# Design review: a minibinder against a bacterial N-acetyl sugar amidotransferase

The target was a bacterial N-acetyl sugar amidotransferase.

Target sequence: MKFCSNCVMPDTKPGIVLDDRGFCNACRTKEIKETIDWTARRKELDAIVDDIKAQNNPFYDCIVAVSGGKDSWYQAAVLAEEYGLKVLCVTLAAHVPTTEGIDNLNEMIKDLNVDHMKITIKPSVFRKIRQKCFLRQGEPNWAEHCAMFSSVVNTALIYDVPLVVWGEDIAFEFGGLQRAESKPSAIAINKSDLIKEKTIHDWLDDDISERDIFFYKYPDYQKLQDAGVKSIYLGHFLRWYGRQNYEFVKKRGFVGRRAGPLPGNFLDYDNIDEKLCEINIWFKYLKFGFWRATDQTCYDIWNDRMTRDEAVDIVNRLQGEFPGNDLNHFLRFHDITEEQFWETVEKFRNHDLWEKVGGEWKLKYQLEK

Starting binder sequence: MEINVAGLNVSSGELFYLFQEVIEIDDPQESIDRIVEVLPEVDEEELREYLSKMDLDDMVQFVFNLFVEKITLEHY

Co-folded model of the target and the binder:
Amino acid sequence: MKFCSNCVMPDTKPGIVLDDRGFCNACRTKEIKETIDWTARRKELDAIVDDIKAQNNPFYDCIVAVSGGKDSWYQAAVLAEEYGLKVLCVTLAAHVPTTEGIDNLNEMIKDLNVDHMKITIKPSVFRKIRQKCFLRQGEPNWAEHCAMFSSVVNTALIYDVPLVVWGEDIAFEFGGLQRAESKPSAIAINKSDLIKEKTIHDWLDDDISERDIFFYKYPDYQKLQDAGVKSIYLGHFLRWYGRQNYEFVKKRGFVGRRAGPLPGNFLDYDNIDEKLCEINIWFKYLKFGFWRATDQTCYDIWNDRMTRDEAVDIVNRLQGEFPGNDLNHFLRFHDITEEQFWETVEKFRNHDLWEKVGGEWKLKYQLEK
Amino acid sequence: MEINVAGLNVSSGELFYLFQEVIEIDDPQESIDRIVEVLPEVDEEELREYLSKMDLDDMVQFVFNLFVEKITLEHY
Repeated sequence: MKFCSNCVMPDTKPGIVLDDRGFCNACRTKEIKETIDWTARRKELDAIVDDIKAQNNPFYDCIVAVSGGKDSWYQAAVLAEEYGLKVLCVTLAAHVPTTEGIDNLNEMIKDLNVDHMKITIKPSVFRKIRQKCFLRQGEPNWAEHCAMFSSVVNTALIYDVPLVVWGEDIAFEFGGLQRAESKPSAIAINKSDLIKEKTIHDWLDDDISERDIFFYKYPDYQKLQDAGVKSIYLGHFLRWYGRQNYEFVKKRGFVGRRAGPLPGNFLDYDNIDEKLCEINIWFKYLKFGFWRATDQTCYDIWNDRMTRDEAVDIVNRLQGEFPGNDLNHFLRFHDITEEQFWETVEKFRNHDLWEKVGGEWKLKYQLEK
Repeated sequence: MEINVAGLNVSSGELFYLFQEVIEIDDPQESIDRIVEVLPEVDEEELREYLSKMDLDDMVQFVFNLFVEKITLEHY
């Protein structure tokens, strides 16, 4: 496990590789982003929007997937207010929402004055699938992500909406197949293969039927081709930065977590809308030796808001915190015992990164200035 | 076939664009060529053999599953 010399990202994060300077490819991607002609990218978005408007859609021009988070509020605001598109906001409902998540989602709909659909998967199915994902794969959110993308695109097909807009997750990687050539670095390969049982059909059994997975199934090839529904990431056309998005929506009534940052978190506004996510993200710490504070401080380094030395101090203070307040919600929702939870933790712990010292698990590697 | 998605250099964003591209491809060989090009860390001969058993719908589902896995690892 080696750390980037420019940010604090470890080479154990999937897709991270260090160059001869000791710089990670995410830092190199930031350098590339500084050379992007964002005016030209905005013109590409303008052209997409113009084509959509020219269709004269009777009800909606686009769907925006929304969660009550800061990023989806910013996305919806850009499309509805800046571009004047007829936006339908769609939420795959959280089964264990926070009060902040509910309040922020409701305030966004009022602020933007847009139509909103909320999709709630049958609770028994959602629980059973998440439980299977957790116990078998150590990834309780995988199937939920399938449902998020699948249900939103299915909604676009049903209502003849020509455009689906996504916002997040081009922050490290941007622009096509052009990457620095590299081998997988010191990524400790978990033998629990995350691809195994990775189609939603692999979850069918005596207690989960084909009918139960309707919202998890991506539409078939022929339906997608016939409808011509397009999906885009807004962050391809706009420089994406979560703190900037937060500052934008804060002025419009977005609230961070009232109790302050979650355990392991430096910020009080990332992934605060539901109670099951934090345990899932903590599994990154078991698998890769980093989580929340590393990601959050790296974004601030890449956007010239924090020094590396400041980030090291924050990460070393916070990364060892366990999200204990969310554990009881996680156990109850997934219908598992605390014993089953800790057995799953040890099944997916990366023993190449962790050693047992005095009966306690510790990372073998220390982030240093 | 087992693919270590954690070991892929491709981002979820790159897989998202590949996913959108594969939906528009109507020649199975062209789809295989594009998938292989995006996944240089996977043994090319093994990957081509694995994909050759898929129709266009199966390949769309395969890329979708890779995308969902990668975004889960990167974001969650």

None of these binders was made or assayed; all structures and binding outcomes are predictions.

## 1. F64->N and Y76->W

Binder F64, in helix 4, lay against target C146, F149 and Y218. The binder's terminal Y76 touched target H145 and made a backbone hydrogen bond to target N280. The predicted verdict on the pair was reduced binding, and the starting design remained the baseline.

The candidate could not be placed reliably on the target. Putting a small polar amide on a hydrophobic patch was a plausible cause, but neither mutation was tried alone.

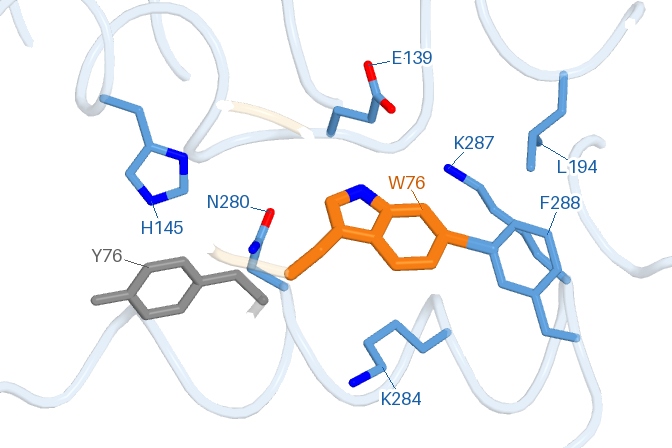
Y76->W near target H145, N280 and K284, with the old side chain gray, the new one orange and target residues blue. Dashes in these pictures mark polar contacts in a single prediction; the text goes by what most predictions agree on, which may be fewer bonds.

## 2. E2->M and Q61->S

Binder loop residue E2 grazed target K196, while Q61 in helix 4 lightly touched target Y218 and P219. Grafting both mutations onto the baseline left its predicted grip about the same, and neither was kept.

M2 rested against target L194, I195 and K196, and S61 hydrogen-bonded to target Y221. Binder E74 lost its backbone bond to target K13, so gains and losses may have cancelled.

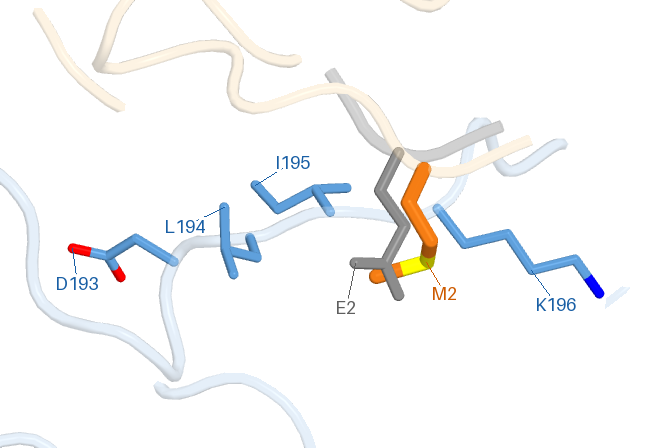
E2->M beside target L194, I195 and K196.

## 3. E74->D and H75->I

The binder was altered at the end of helix 4, where the E74 backbone hydrogen-bonded to target K13 and the adjoining H75 to target E168. Its modelled grip was thereby loosened, and the baseline stood.

No dependable bound structure emerged. Isoleucine cannot make histidine's side-chain hydrogen bonds, and aspartate favors helices less than glutamate does; either could have contributed.

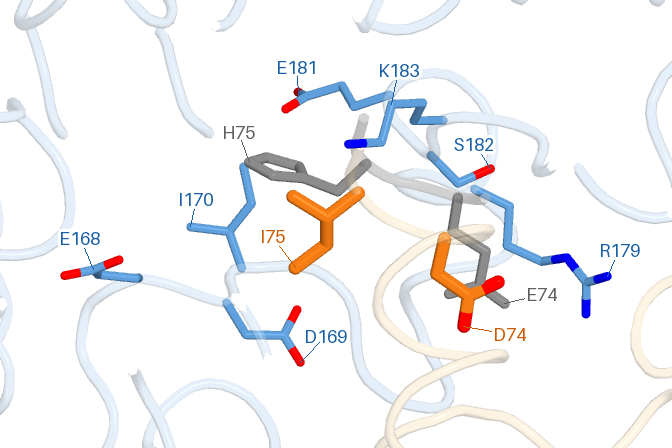
E74->D and H75->I near target E168, I170 and R179.

## 4. E69->D

Binder E69, in helix 4, formed a salt bridge with target K198 and sat near the like charge of target E139. With aspartate there, the candidate was predicted to be a poorer binder than the baseline and was dropped.

Its position on the target was uncertain. Since the charge was preserved, the shorter reach toward K198 or a less stable helix may have been responsible.

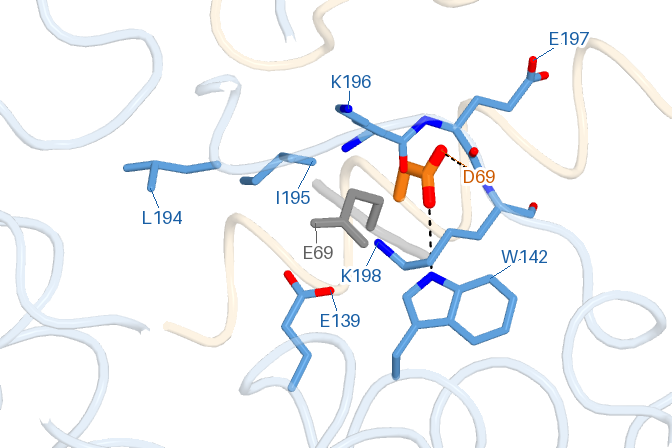
E69->D with target E139, W142 and K198.

## 5. I71->Y

Binder I71, in helix 4, made only glancing contact with target F149 and Y233. The computed verdict on tyrosine was greatly improved binding, and this candidate became the baseline.

Y71 settled against target H145, M148, F149 and I170. The ring probably filled a largely hydrophobic space that isoleucine had left open. Elsewhere, binder E69 no longer sat close to target E139, and binder Y76 lost its backbone bond to target N280.

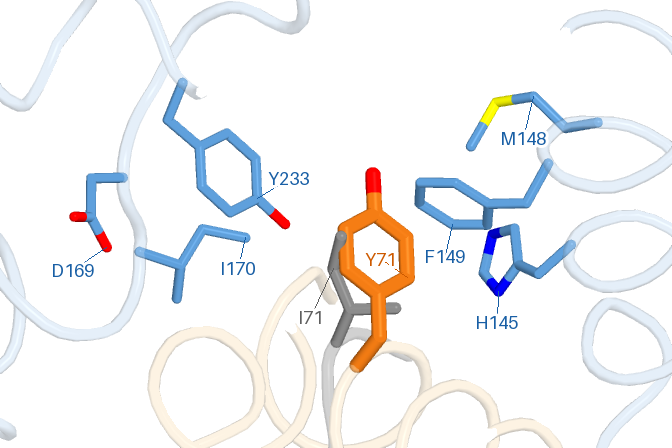
I71->Y among target H145, M148, F149 and I170.

## 6. L56->M

Binder L56, early in helix 4, leaned on target Y221. Introducing methionine into the baseline improved its predicted grip, and the mutation was carried forward with Y71.

M56 touched the same tyrosine, while binder N65 and L73 lost packing with target K198 and F288, respectively. These contacts did not explain the gain, though a flexible, sulfur-containing side chain may have fitted the ring better.

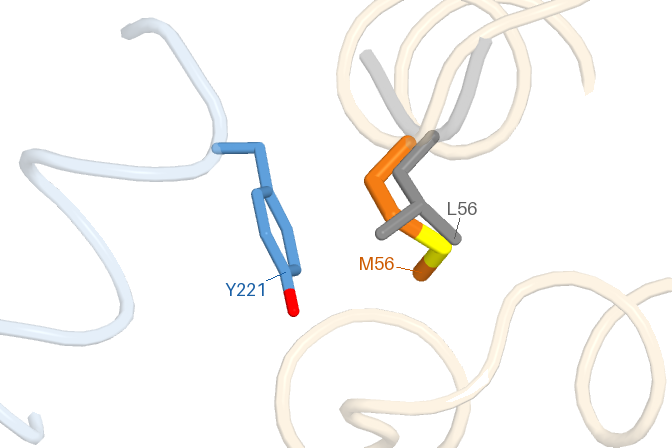
L56->M beside target Y221.

## 7. M54->K

The binder was changed at M54, a loop residue with no consistent target contact. Its expected grip stayed much as it was, so methionine was retained.

K54 formed a salt bridge with target E197, and binder I3 gained a backbone hydrogen bond with target I195. The charge pair may only have repaid the cost of displacing water from both partners.

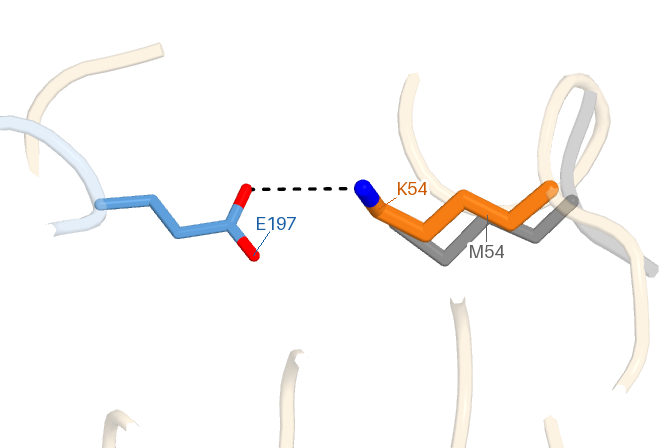
M54->K beside target E197.

## 8. F19->L and F62->L

Binder F19, in helix 1, contacted target Y218, and F62, in helix 4, lay against target E197. The double mutant was predicted to bind better than the baseline and replaced it.

Each leucine kept the same partner, and binder Q61 gained a hydrogen bond to the backbone of target P219. Smaller hydrophobic side chains may have let the helices seat more comfortably, but the benefit could not be assigned to either mutation.

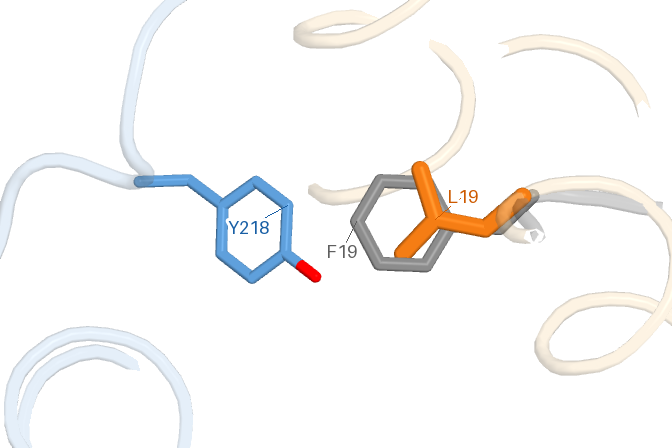
F19->L beside target Y218.

## 9. N9->G

In the baseline, binder loop residue N9 only brushed target Q178 and S182. The predicted verdict on glycine was essentially unchanged binding, and it was not adopted.

G9 made faint contact with target R179 and P184. Binder N65 and L73 gained hydrogen bonds, while binder F16 lost contact with target I232. The asparagine side chain apparently contributed little.

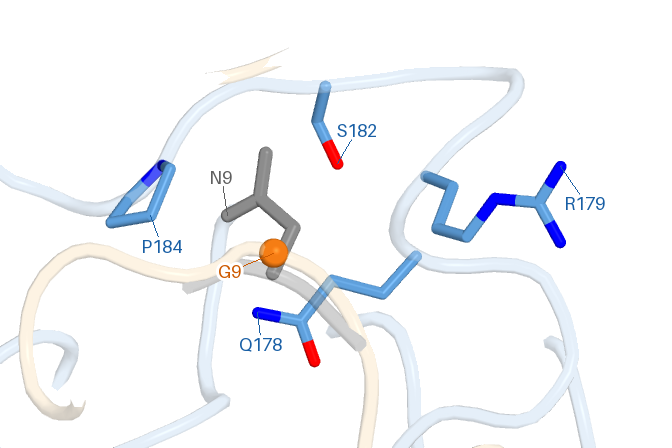
N9->G near target Q178, R179, S182 and P184.

## 10. E14->K and F16->V

In binder helix 1, E14 skimmed target A171, G176 and R179, while F16 nestled against target W166, S231, I232 and Y233. Adding both mutations to the baseline loosened its modelled grip, and they were discarded.

K14 only grazed G176, and V16 retained just Y233. Binder Q61 also lost its bond to target P219. The loss of aromatic packing seemed the likelier cause, although the charge reversal near target R179 could not be excluded.

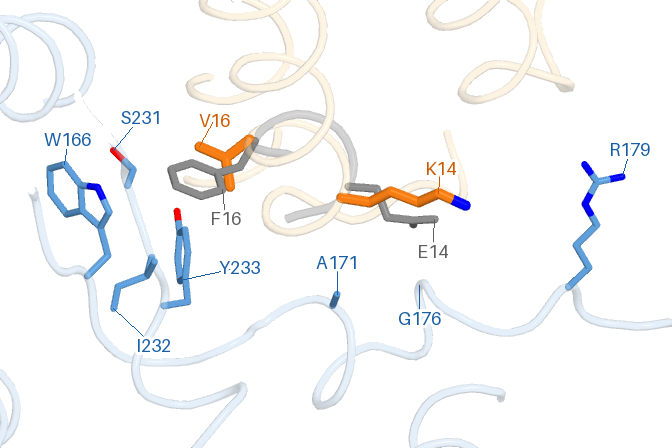
F16->V and E14->K with target W166, G176, R179 and Y233.

## 11. I3->V

The binder was altered at loop residue I3, whose backbone hydrogen-bonded to that of target E197. Its predicted grip remained about level, and isoleucine stayed.

V3 had only light contact with target L194 through E197. The backbone bond was no longer evident, suggesting that it was not essential.

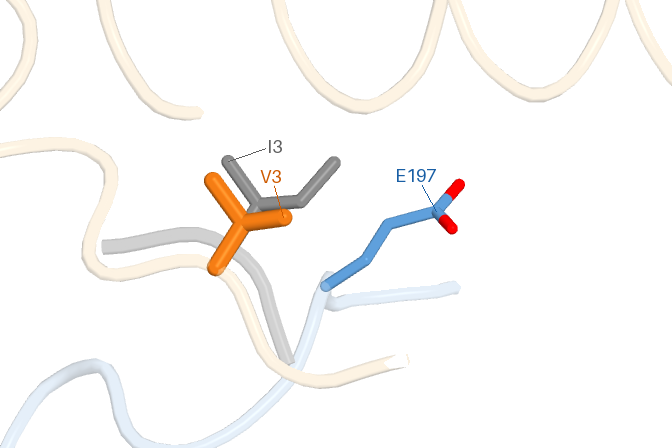
I3->V beside target E197.

## 12. V68->W

Binder V68, in helix 4, sat against target H145 and C146. With tryptophan there, the candidate was computed to be a far poorer binder than the baseline and was set aside.

W68 kept those partners and also reached target W142 and F149. Despite some new contacts elsewhere, binder F16, D57 and Q61 lost interactions with target I232, Y221 and P219, respectively. The bulky indole probably crowded a closely fitted site and shifted the binder.

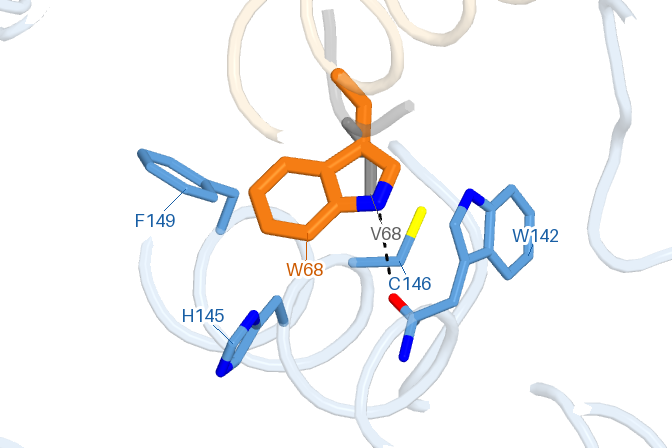
V68->W among target W142, H145, C146 and F149.

## 13. G13->Y

Binder G13, in helix 1, scarcely reached target D169, A171 and Y233. The modelled verdict on tyrosine was roughly unchanged binding, so the baseline stood.

Y13 lay against target D169 and Y233 and hydrogen-bonded to target H236. Binder E74 gained a salt bridge with target R179, while binder S11 lost contact with target A171. There seemed to be room for a ring, but the contacts did not explain why it brought no benefit.

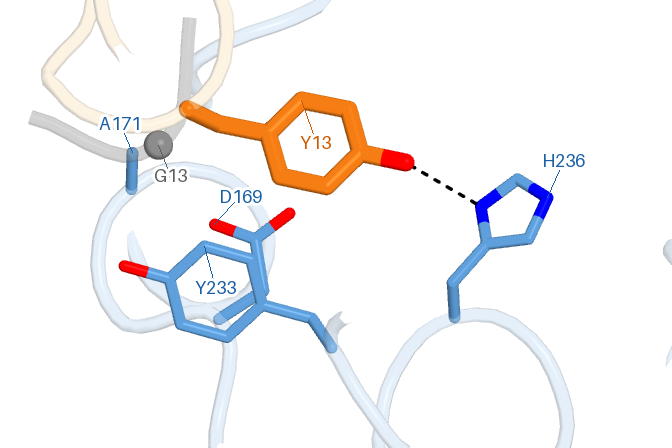
G13->Y near target D169, Y233 and H236.

## 14. Y50->H

Binder Y50, in helix 3, hydrogen-bonded to target E197. Placing histidine there weakened the baseline's predicted grip, and tyrosine was kept.

H50 hardly reached E197, probably because it was too short to replace the tyrosine hydroxyl. Binder F16 also lost contact with target I232, and binder Y76 exchanged packing against target K284 for H145 and C277.

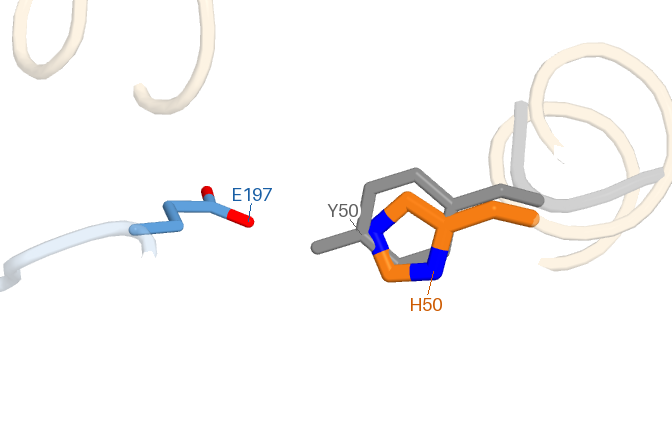
Y50->H beside target E197.

## The best design and what the target favors

Candidate 8 was the best overall, carrying F19->L, L56->M, F62->L and I71->Y. It was predicted to bind far better than the start, with a confidently modelled interface.

Final binder sequence: MEINVAGLNVSSGELFYLLQEVIEIDDPQESIDRIVEVLPEVDEEELREYLSKMDMDDMVQLVFNLFVEKYTLEHY

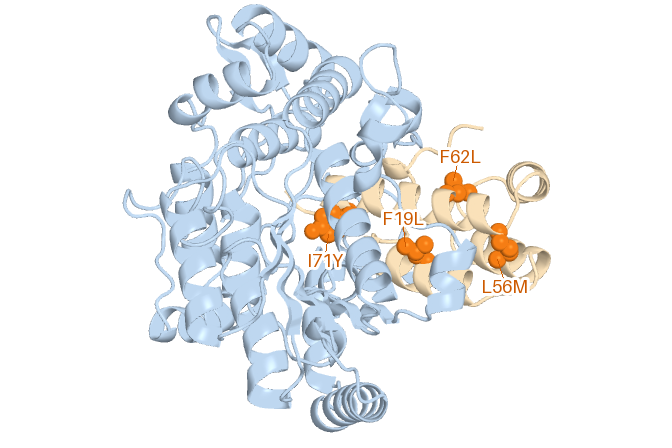
The final complex, with the target pale blue, the binder pale orange and the side chains that differ from the start as orange spheres.

Binder helix 4 carried much of the modelled interface, with F64, F67, V68, Y71 and T72 covering the target surface around H145, C146 and F149. The predictions favored tyrosine at binder position 71, a compact side chain at 68, and methionine at 56 against target Y221. They also favored leucines at 19 and 62, assessed only together. The binder's aromatic F16, against target W166 and Y233, and F64 appeared worth preserving, though each was changed only alongside another residue.

Among polar contacts, the predictions favored reach: binder E69 to target K198, and binder Y50 to target E197. They argued against shortening either, against tryptophan at 68, and against combining E74->D with H75->I. The mutations tried at binder positions 2, 3, 9, 13, 54 and 61 made little predicted difference, even when they added contacts.